Researcher: The target is general odorant-binding protein 83a from Agrilus.

Target sequence: MTTVTYFVAAVLLFCYYTNTNALLENYPPPEVLEYLKPYHTICTEKIGVSDDEVKNYKIEDNSEKMMCYMRCLGLESKWLTPDNKLQIDYIMETRLDSIADLVKNIVDNCKDVPDGTHECEKAYNLHKCAAKIEPERWFLP

Starting minibinder sequence: SLYQRMARYARQLEGAALMKEILTEAFRLFVEEILREGGSEEGMREIEAAARLHEAMIRTLDEMMESTLEKMRRDA

The predicted pose of the binder on its target:
């Protein structure tokens, strides 16, 4: 590879690198955070979870409190029914455009997670699957 | 999650540092080849242009690294 070709390739790699990182810089998108904020507010109060516990949440934490926080988010958004049915058509209709591909990828790969034994366990299994499928973009609102 | 964000920040810092090394080595080799060819007036102008571009790219990466470090401090 000539030195000119090598330098040009390095510049192109730089452009690719900076563009890729710019796309992730403001993730989650501000409008997604605003959309989810009412549900966050309701569910932190209902379940007794602090904002710091949500912010610091690690997906391996399968405590009943955190599982039920996740179920609360699903119920308040109506993405999940009280009998733990994922409302796929409603999800696809209400999802924000800025995360539409993210939501579709999660639904397509995670819609069949097991119900579990605890009432809140399916919600946790959905989020755990989402974190596996979308490790860079998944977050707990 | 915080853990996912911190892991992403760490990868961004490592990637930026590696990118700076790659760009600096590529610039060094570009300069050496032009000088090995005798350093014509045209070649020297190419070095000056490449140096300005290299400096701008390094500055961009340094700004990205500092922004990432600030986010790490904020979120820690």
């Amino acid at each position: 590879m000539t030195t000119v070709t090598y330098f040009v390739a390095a510049v192109l790699l730089f452009c690719y690198y900076t563009n890729t990182n710019a796309l992730l810089e403001n993730y989650p998108p501000p409008e997604v955070l605003e959309y989810l904020k009412p549900y966050h507010t309701i569910c932190t109060e209902k379940i007794g979870v602090s904002d710091d516990e949500v912010k610091n949440y690690k997906i391996e934490d399968n405590s009943e409190k955190m599982m039920c926080y996740m179920r609360c988010l699903g119920l308040e958004s109506k993405w999940l029914t009280p009998d733990n049915k994922l409302q796929i058509d409603y999800i696809m209709e209400t999802r924000l455009d800025s995360i539409a591909d993210l939501v579709k990828n999660i639904v397509d790969n995670c819609k069949d997670v097991p119900d579990g034994t605890h009432e809140c366990e399916k919600a946790y299994n959905l989020h755990k699957c989402a974190a596996k499928i979308e490790p860079e973009r998944w977050f707990l609102p | 999650s915080l853990y996912q964000r911190m892991a992403r920040y760490a990868r961004q810092l490592e990637g930026a540092a590696l990118m700076k090394e790659i760009l600096t080595e590529a610039f060094r080799l570009f300069v050496e080849e032009i000088l090995r060819e005798g350093g014509s007036e045209e070649g020297m102008r190419e070095i000056e242009a490449a140096a300005r571009l290299h400096e701008a790219m390094i500055r961009t990466l340094d700004e990205m690294m500092e922004s990432t470090l600030e986010k790490m401090r904020r979120d820690a």

All structures and outcomes here are computed predictions, not measurements.

Would the binder be expected to bind better or worse after Q4N and T60S?

Modeller: Neither, it should be similar, so the parent sequence stays. Binder Asn4 rests against target Trp138 as the glutamine does, and in the second helix Ser60 keeps threonine's contact with target Phe14. Both side chains become smaller but stay polar, which these spots seem to tolerate.

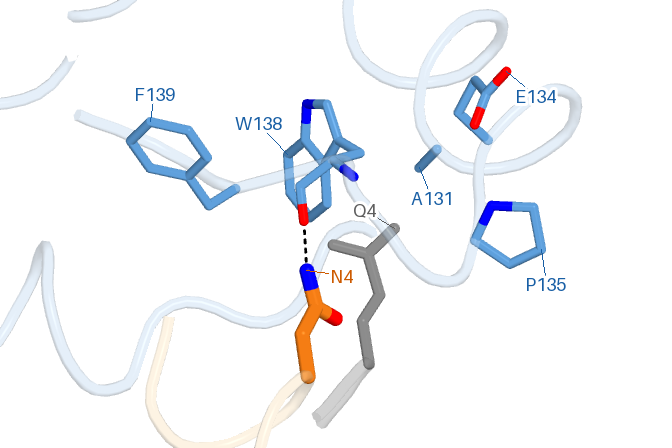
Q4N near target Trp138 and Phe139, with the old side chain gray, the new one orange and target residues blue. The close-ups each come from a single predicted structure, whose polar contacts are dashed; the text goes by what most predictions agree on, which may be fewer bonds.

Researcher: What's the likely effect of S1L with L2H?

Modeller: Likely a gain in binding, and both carry forward. At the binder's tip, Ser1 only grazes the target, whereas Leu1 lies against target Pro28 and Phe139 and makes a backbone hydrogen bond with Lys55. His2 retains leucine's contacts with Lys55. Binder Tyr3 also reaches target Asn56, while Gln4 gains Phe139 and a hydrogen bond to the Tyr57 backbone. The tip appears better anchored, though this variant cannot separate the changes.

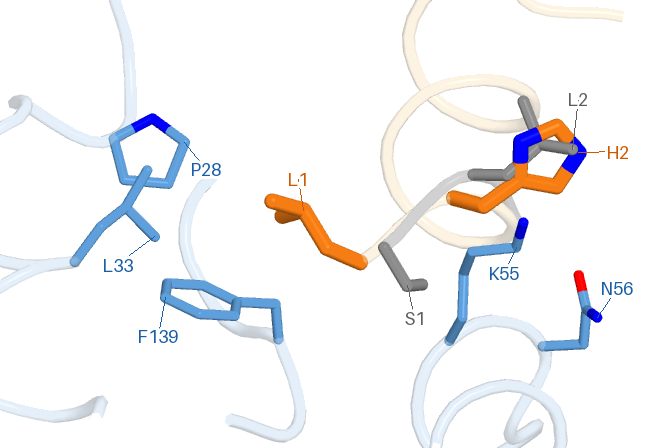
S1L and L2H by target Pro28, Lys55 and Phe139, with the old binder overlaid on the new pose.

Researcher: Is A16G predicted to be a gain-of-affinity substitution?

Modeller: Yes, predicted affinity improves, and Gly16 joins the parent sequence. This first-helix position hydrogen-bonds to target Tyr17 through its backbone either way, and binder Met19 gains contact with that tyrosine. Glycine usually destabilizes helices, but removing the methyl group may let the ring settle closer.

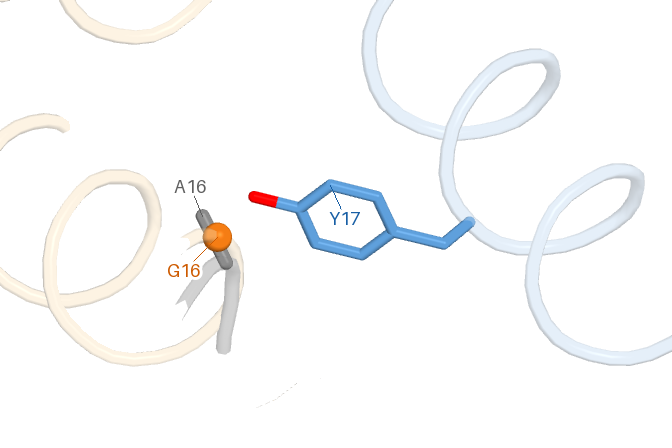
A16G beside target Tyr17.

Researcher: Should binding be better or worse after R8K and L23Q?

Modeller: Much worse in the prediction, so neither is kept. Binder Arg8 packs against target Leu24, which lysine hardly reaches. Binder Leu23 covers target Ala10 and Phe14; glutamine stays on Ala10, hydrogen-bonding to its backbone, but leaves Phe14. Binder Gln12 also loses packing with target Asn21. Either the shorter charged side chain or the amide on a hydrophobic surface could be responsible.

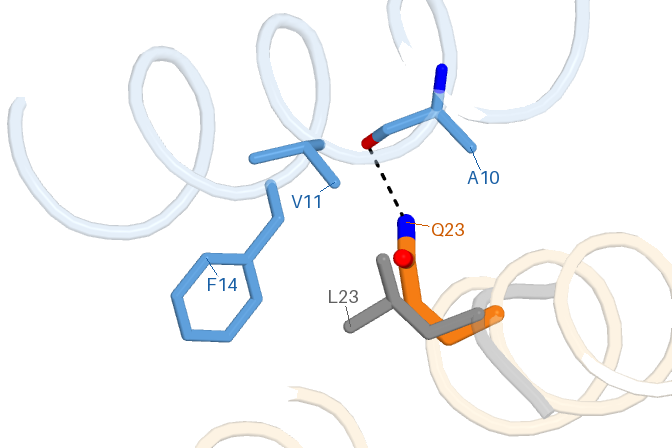
L23Q near target Ala10, Val11 and Phe14.

Researcher: What is L53A likely to do?

Modeller: Probably nothing appreciable, and the parent sequence stands. Leu53, in the binder's second helix, touches target Phe7 and Val11, while alanine makes no lasting contact. Binder Phe27 and Phe30 come away from Phe7 too. That so much packing can go without a predicted penalty suggests this end of the interface is forgiving.

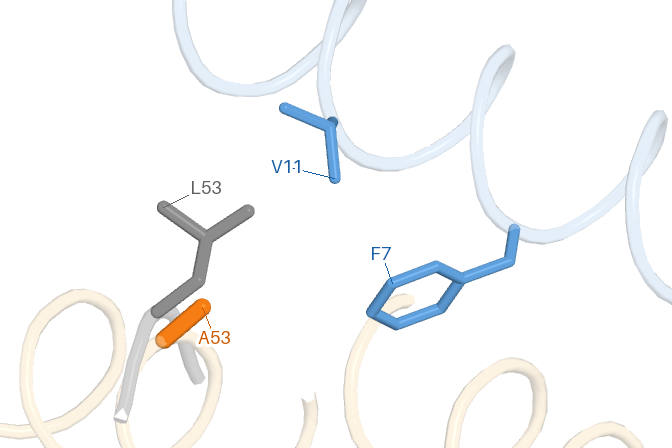
L53A opposite target Phe7 and Val11.

Researcher: Is L1Q expected to raise affinity?

Modeller: No, it reduces predicted affinity, so Leu1 stays. Glutamine keeps the backbone bond with target Lys55 and the contact with Phe139, but loses Pro28. Binder Tyr3 and Gln4 also lose their hydrogen bonds to the backbones of target Lys55 and Tyr57, respectively. A nonpolar side chain probably fits the proline and phenylalanine rings better, steadying its neighbours.

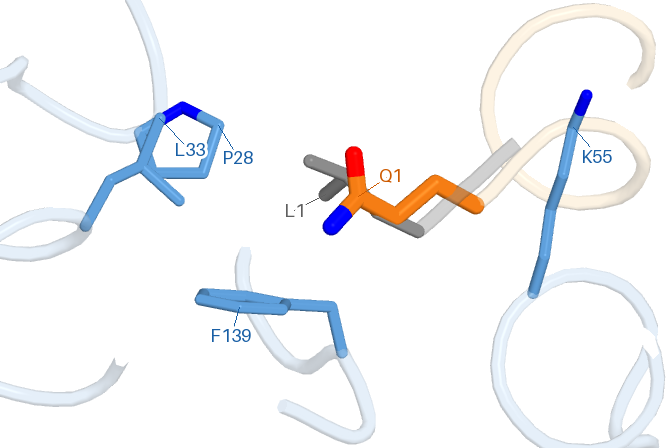
L1Q among target Pro28, Leu33, Lys55 and Phe139.

Researcher: Would A26T make predicted binding better or worse?

Modeller: Neither, it should be about the same, and it isn't adopted. In the binder's first helix, threonine keeps alanine's contacts with target Tyr6 and Phe7 and adds Ala10. Binder Arg8 gains a hydrogen bond to the target's Leu24 backbone, but binder Leu29 leaves Tyr6. The gains and the loss may simply cancel.

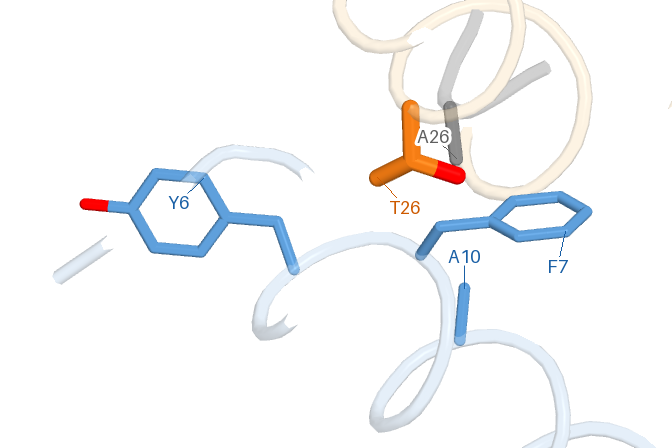
A26T facing target Tyr6, Phe7 and Ala10.

Researcher: What's the likely effect of Q12L and F27L together?

Modeller: Likely a loss in binding, so both are dropped. Binder Leu12 keeps the backbone bond to target Tyr17 and still touches Asn21, but lacks the amide with which glutamine hydrogen-bonds to that asparagine. Binder Leu27 meets target Phe7 as phenylalanine does. Binder Met19 and Met64 also lose target Tyr17, and Leu53 loses Val11. The missing hydrogen bond is a plausible cause, but F27L may contribute.

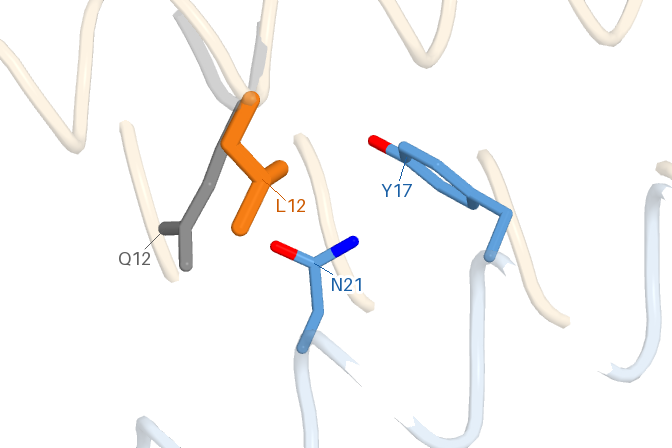
Q12L next to target Tyr17 and Asn21.

Researcher: Does pairing Y3F with E33N give a predicted gain in affinity?

Modeller: No, affinity is predicted to fall, and the parent sequence is retained. Binder Phe3 still touches target Lys58, but loses tyrosine's packing on Asn56 and its backbone bond with Lys55. At the first helix's far end, Asn33 keeps contact with target Thr3 and adds a hydrogen bond to it. Binder Met64 leaves target Tyr17. Tyrosine may suit that polar stretch better, though neither change is isolated.

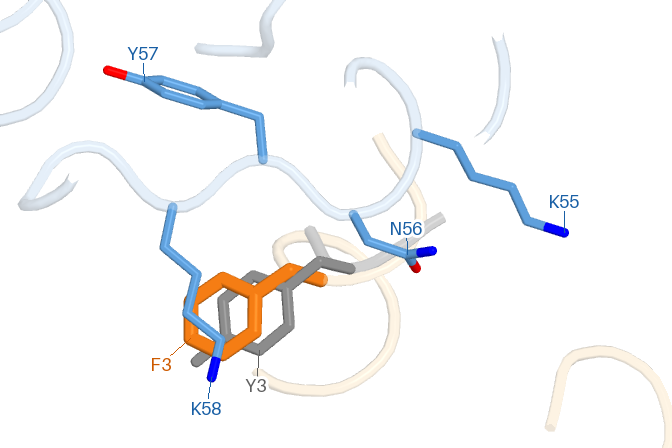
Y3F alongside target Lys55, Asn56, Tyr57 and Lys58.

Researcher: Would the binder be expected to do better or worse with R8Y?

Modeller: Far worse, apparently, so Arg8 remains. Both side chains pack against target Leu24, and the contacts don't explain the drop. With target Glu25 and Glu136 nearby, a long, positively charged side chain may be preferred. Lysine's poor showing, although alongside another change, hints that charge alone might not suffice.

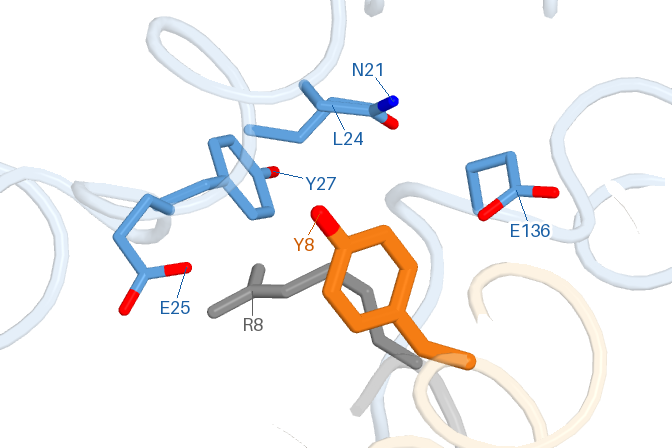
R8Y near target Leu24, Glu25 and Glu136.

Researcher: What effect is A7L likely to have?

Modeller: Likely stronger binding, and Leu7 enters the parent sequence. Neither alanine nor leucine has a stable target contact at this first-helix position. Next door, binder Arg8 gains a hydrogen bond to the target's Leu24 backbone, while binder Gln4 loses its bond to the Tyr57 backbone. Any benefit is presumably indirect, perhaps through how the helix sits.

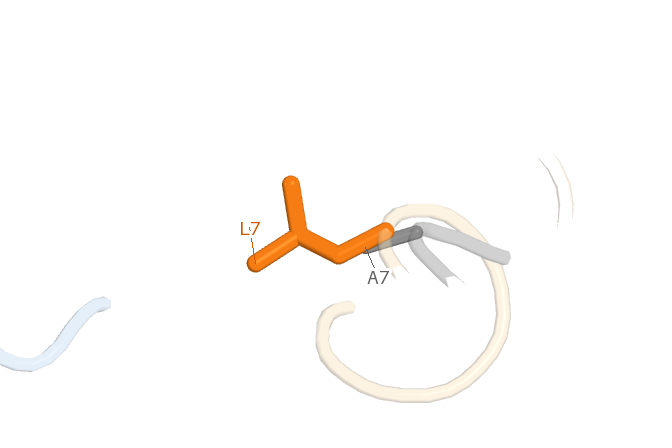
A7L, with no target residue close enough to be drawn.

Researcher: Is M19N a gain-of-affinity change in the prediction?

Modeller: No, predicted affinity drops steeply, and the change is discarded. Binder Met19 nestles among target Leu13, Phe14 and Tyr17. With asparagine, no reliable bound arrangement emerges, so its contacts can't be described. A short polar amide probably cannot fill this hydrophobic patch, and burying it would mean giving up hydrogen bonds to water.

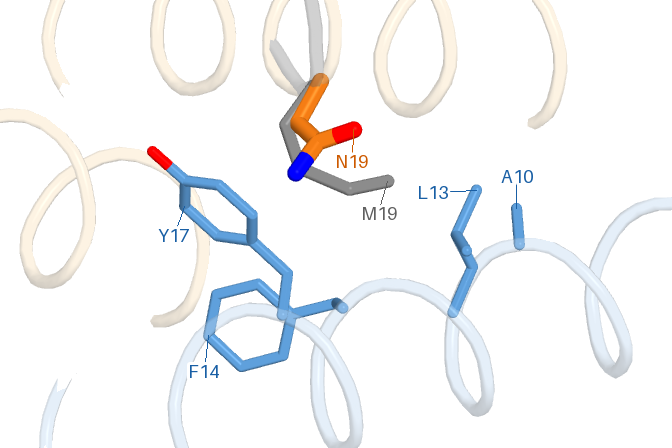
M19N near target Leu13, Phe14 and Tyr17, with the variant overlaid on the earlier design's pose.

Researcher: Should binding be better or worse after L1S?

Modeller: Predicted to be much worse, so Leu1 is kept. Serine, the starting residue, gives up target Pro28, Phe139 and the backbone bond with Lys55. Binder Tyr3 loses its hold on target Lys55 and Asn56, Gln4 leaves Phe139, and binder Arg5 ends up near the like-charged Lys55. Together with L1Q, this points to leucine as a hydrophobic anchor for the whole tip.

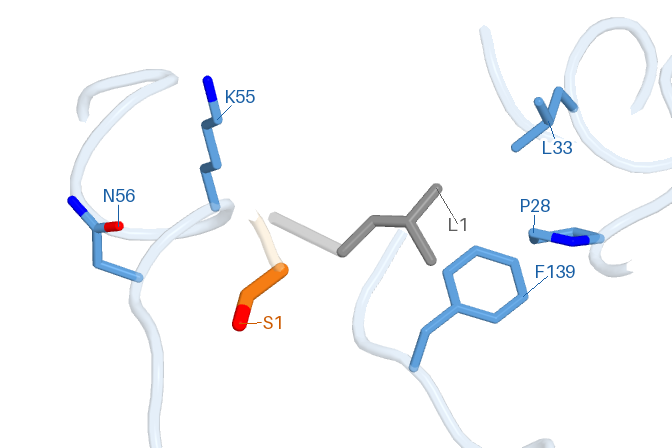
L1S near target Pro28, Lys55, Asn56 and Phe139.

Researcher: What's the likely effect of R11N?

Modeller: Likely a large loss in binding, and the parent sequence stands. From the first helix, binder Arg11 forms a salt bridge with target Glu136 and hydrogen-bonds to the Pro135 backbone. Asparagine only brushes Glu136. It appears to lack both the reach and the positive charge that this target loop calls for.

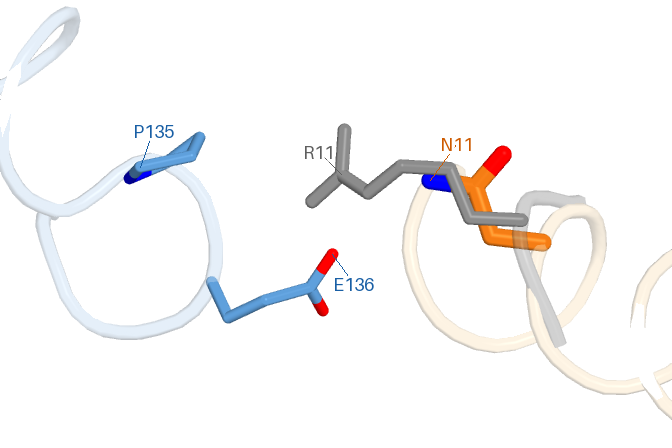
R11N opposite target Pro135 and Glu136.

Researcher: Are M6Q and M19L together expected to increase affinity?

Modeller: Yes, modelled affinity rises, and both carry forward. Binder position 6 has no persistent target contact before or after. Leu19 meets the same target residues as methionine, Leu13, Phe14 and Tyr17, keeping that patch covered by a hydrophobic side chain. Binder Gly16 loses its bond to target Tyr17, Phe30 leaves Phe7 and Leu53 leaves Val11. The contacts don't account for the gain, and neither change can be credited alone.

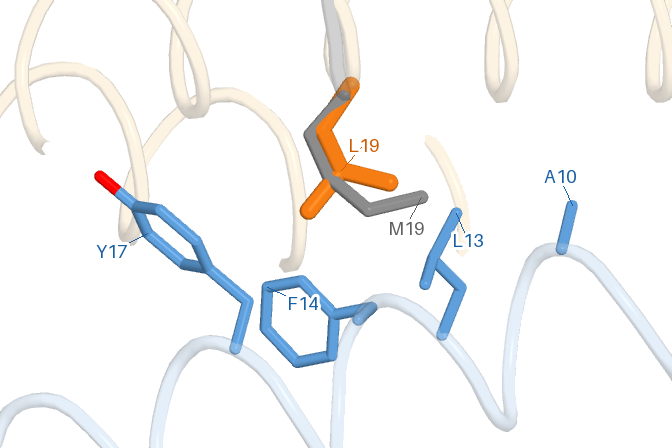
M19L among target Ala10, Leu13, Phe14 and Tyr17.

Researcher: Would predicted binding be better or worse after M57L?

Modeller: Neither, it should be comparable, so Met57 stays in the second helix. Leucine keeps target Phe14 and trades Val11 for Ala10. Binder Phe27 and Phe30 gain target Tyr6, and Phe30 also gains Thr3, while binder Leu19 and Leu23 lose Phe14 and Ala26 loses Phe7. The packing seems to rearrange without net benefit.

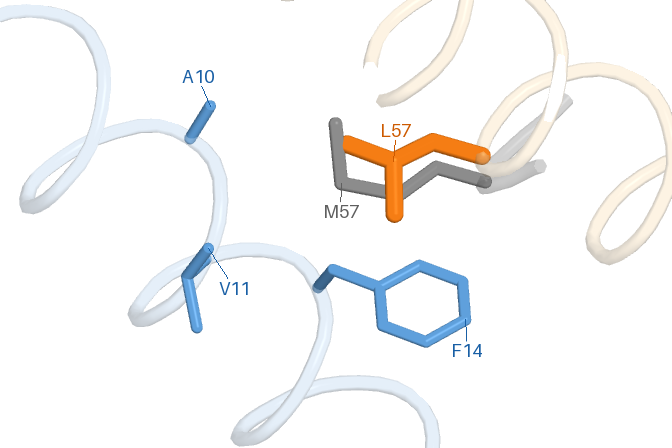
M57L facing target Ala10, Val11 and Phe14.

Researcher: What is the likely effect of H2Y?

Modeller: Likely a sharp loss in binding, so His2 is retained. Binder Tyr2 preserves both the packing and the backbone bond with target Lys55, although binder Arg11 loses its hydrogen bond to target Pro135. The larger ring may shift the helix, but the contacts hardly explain a drop this big.

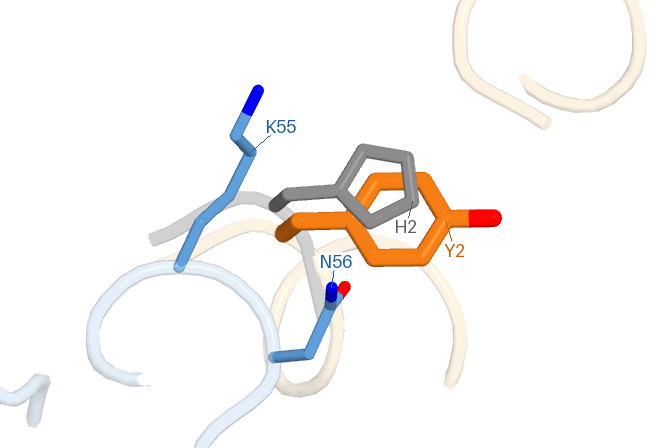
H2Y beside target Lys55 and Asn56.

Researcher: Which design comes out best overall?

Modeller: The one carrying S1L, L2H, M6Q, A7L, A16G and M19L. It is predicted to bind far better than the start, with a confidently modelled interface.

Final sequence: LHYQRQLRYARQLEGGALLKEILTEAFRLFVEEILREGGSEEGMREIEAAARLHEAMIRTLDEMMESTLEKMRRDA

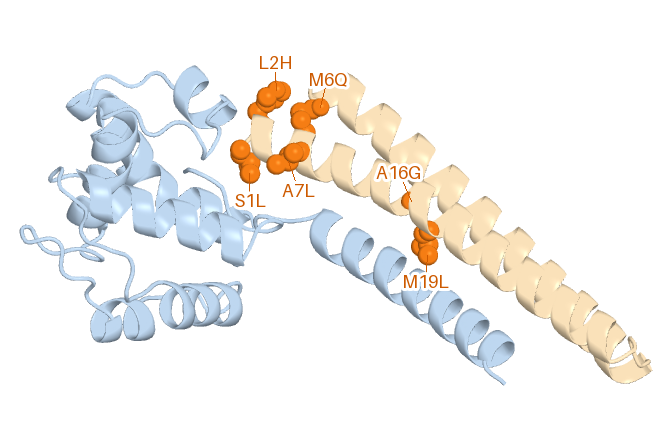
The final complex, with the target pale blue, the binder pale orange and side chains that differ from the start as orange spheres.

Researcher: What does this target want from a binder?

Modeller: The predictions favor a hydrophobic anchor at binder position 1, against target Pro28 and Phe139, with the binder's first residues hydrogen-bonding to the Lys55 backbone. They favor arginine at 11 for target Glu136 and Pro135, and at 8 beside Leu24. Position 19 needs a nonpolar side chain, leucine or methionine, for target Leu13, Phe14 and Tyr17, and glycine suits position 16 nearby. Binder Leu23, Met57, Leu61 and Met64 extend the cover along that target helix, where positions 26, 53 and 57 tolerate some variation. Leucine at 7 seems to help indirectly.

The predictions disfavor polar residues at 1 or 19, tyrosine at 2 or 8, and asparagine at 11. Keeping Tyr3, Gln12 and Leu23 also looks prudent, though that evidence comes only from paired changes.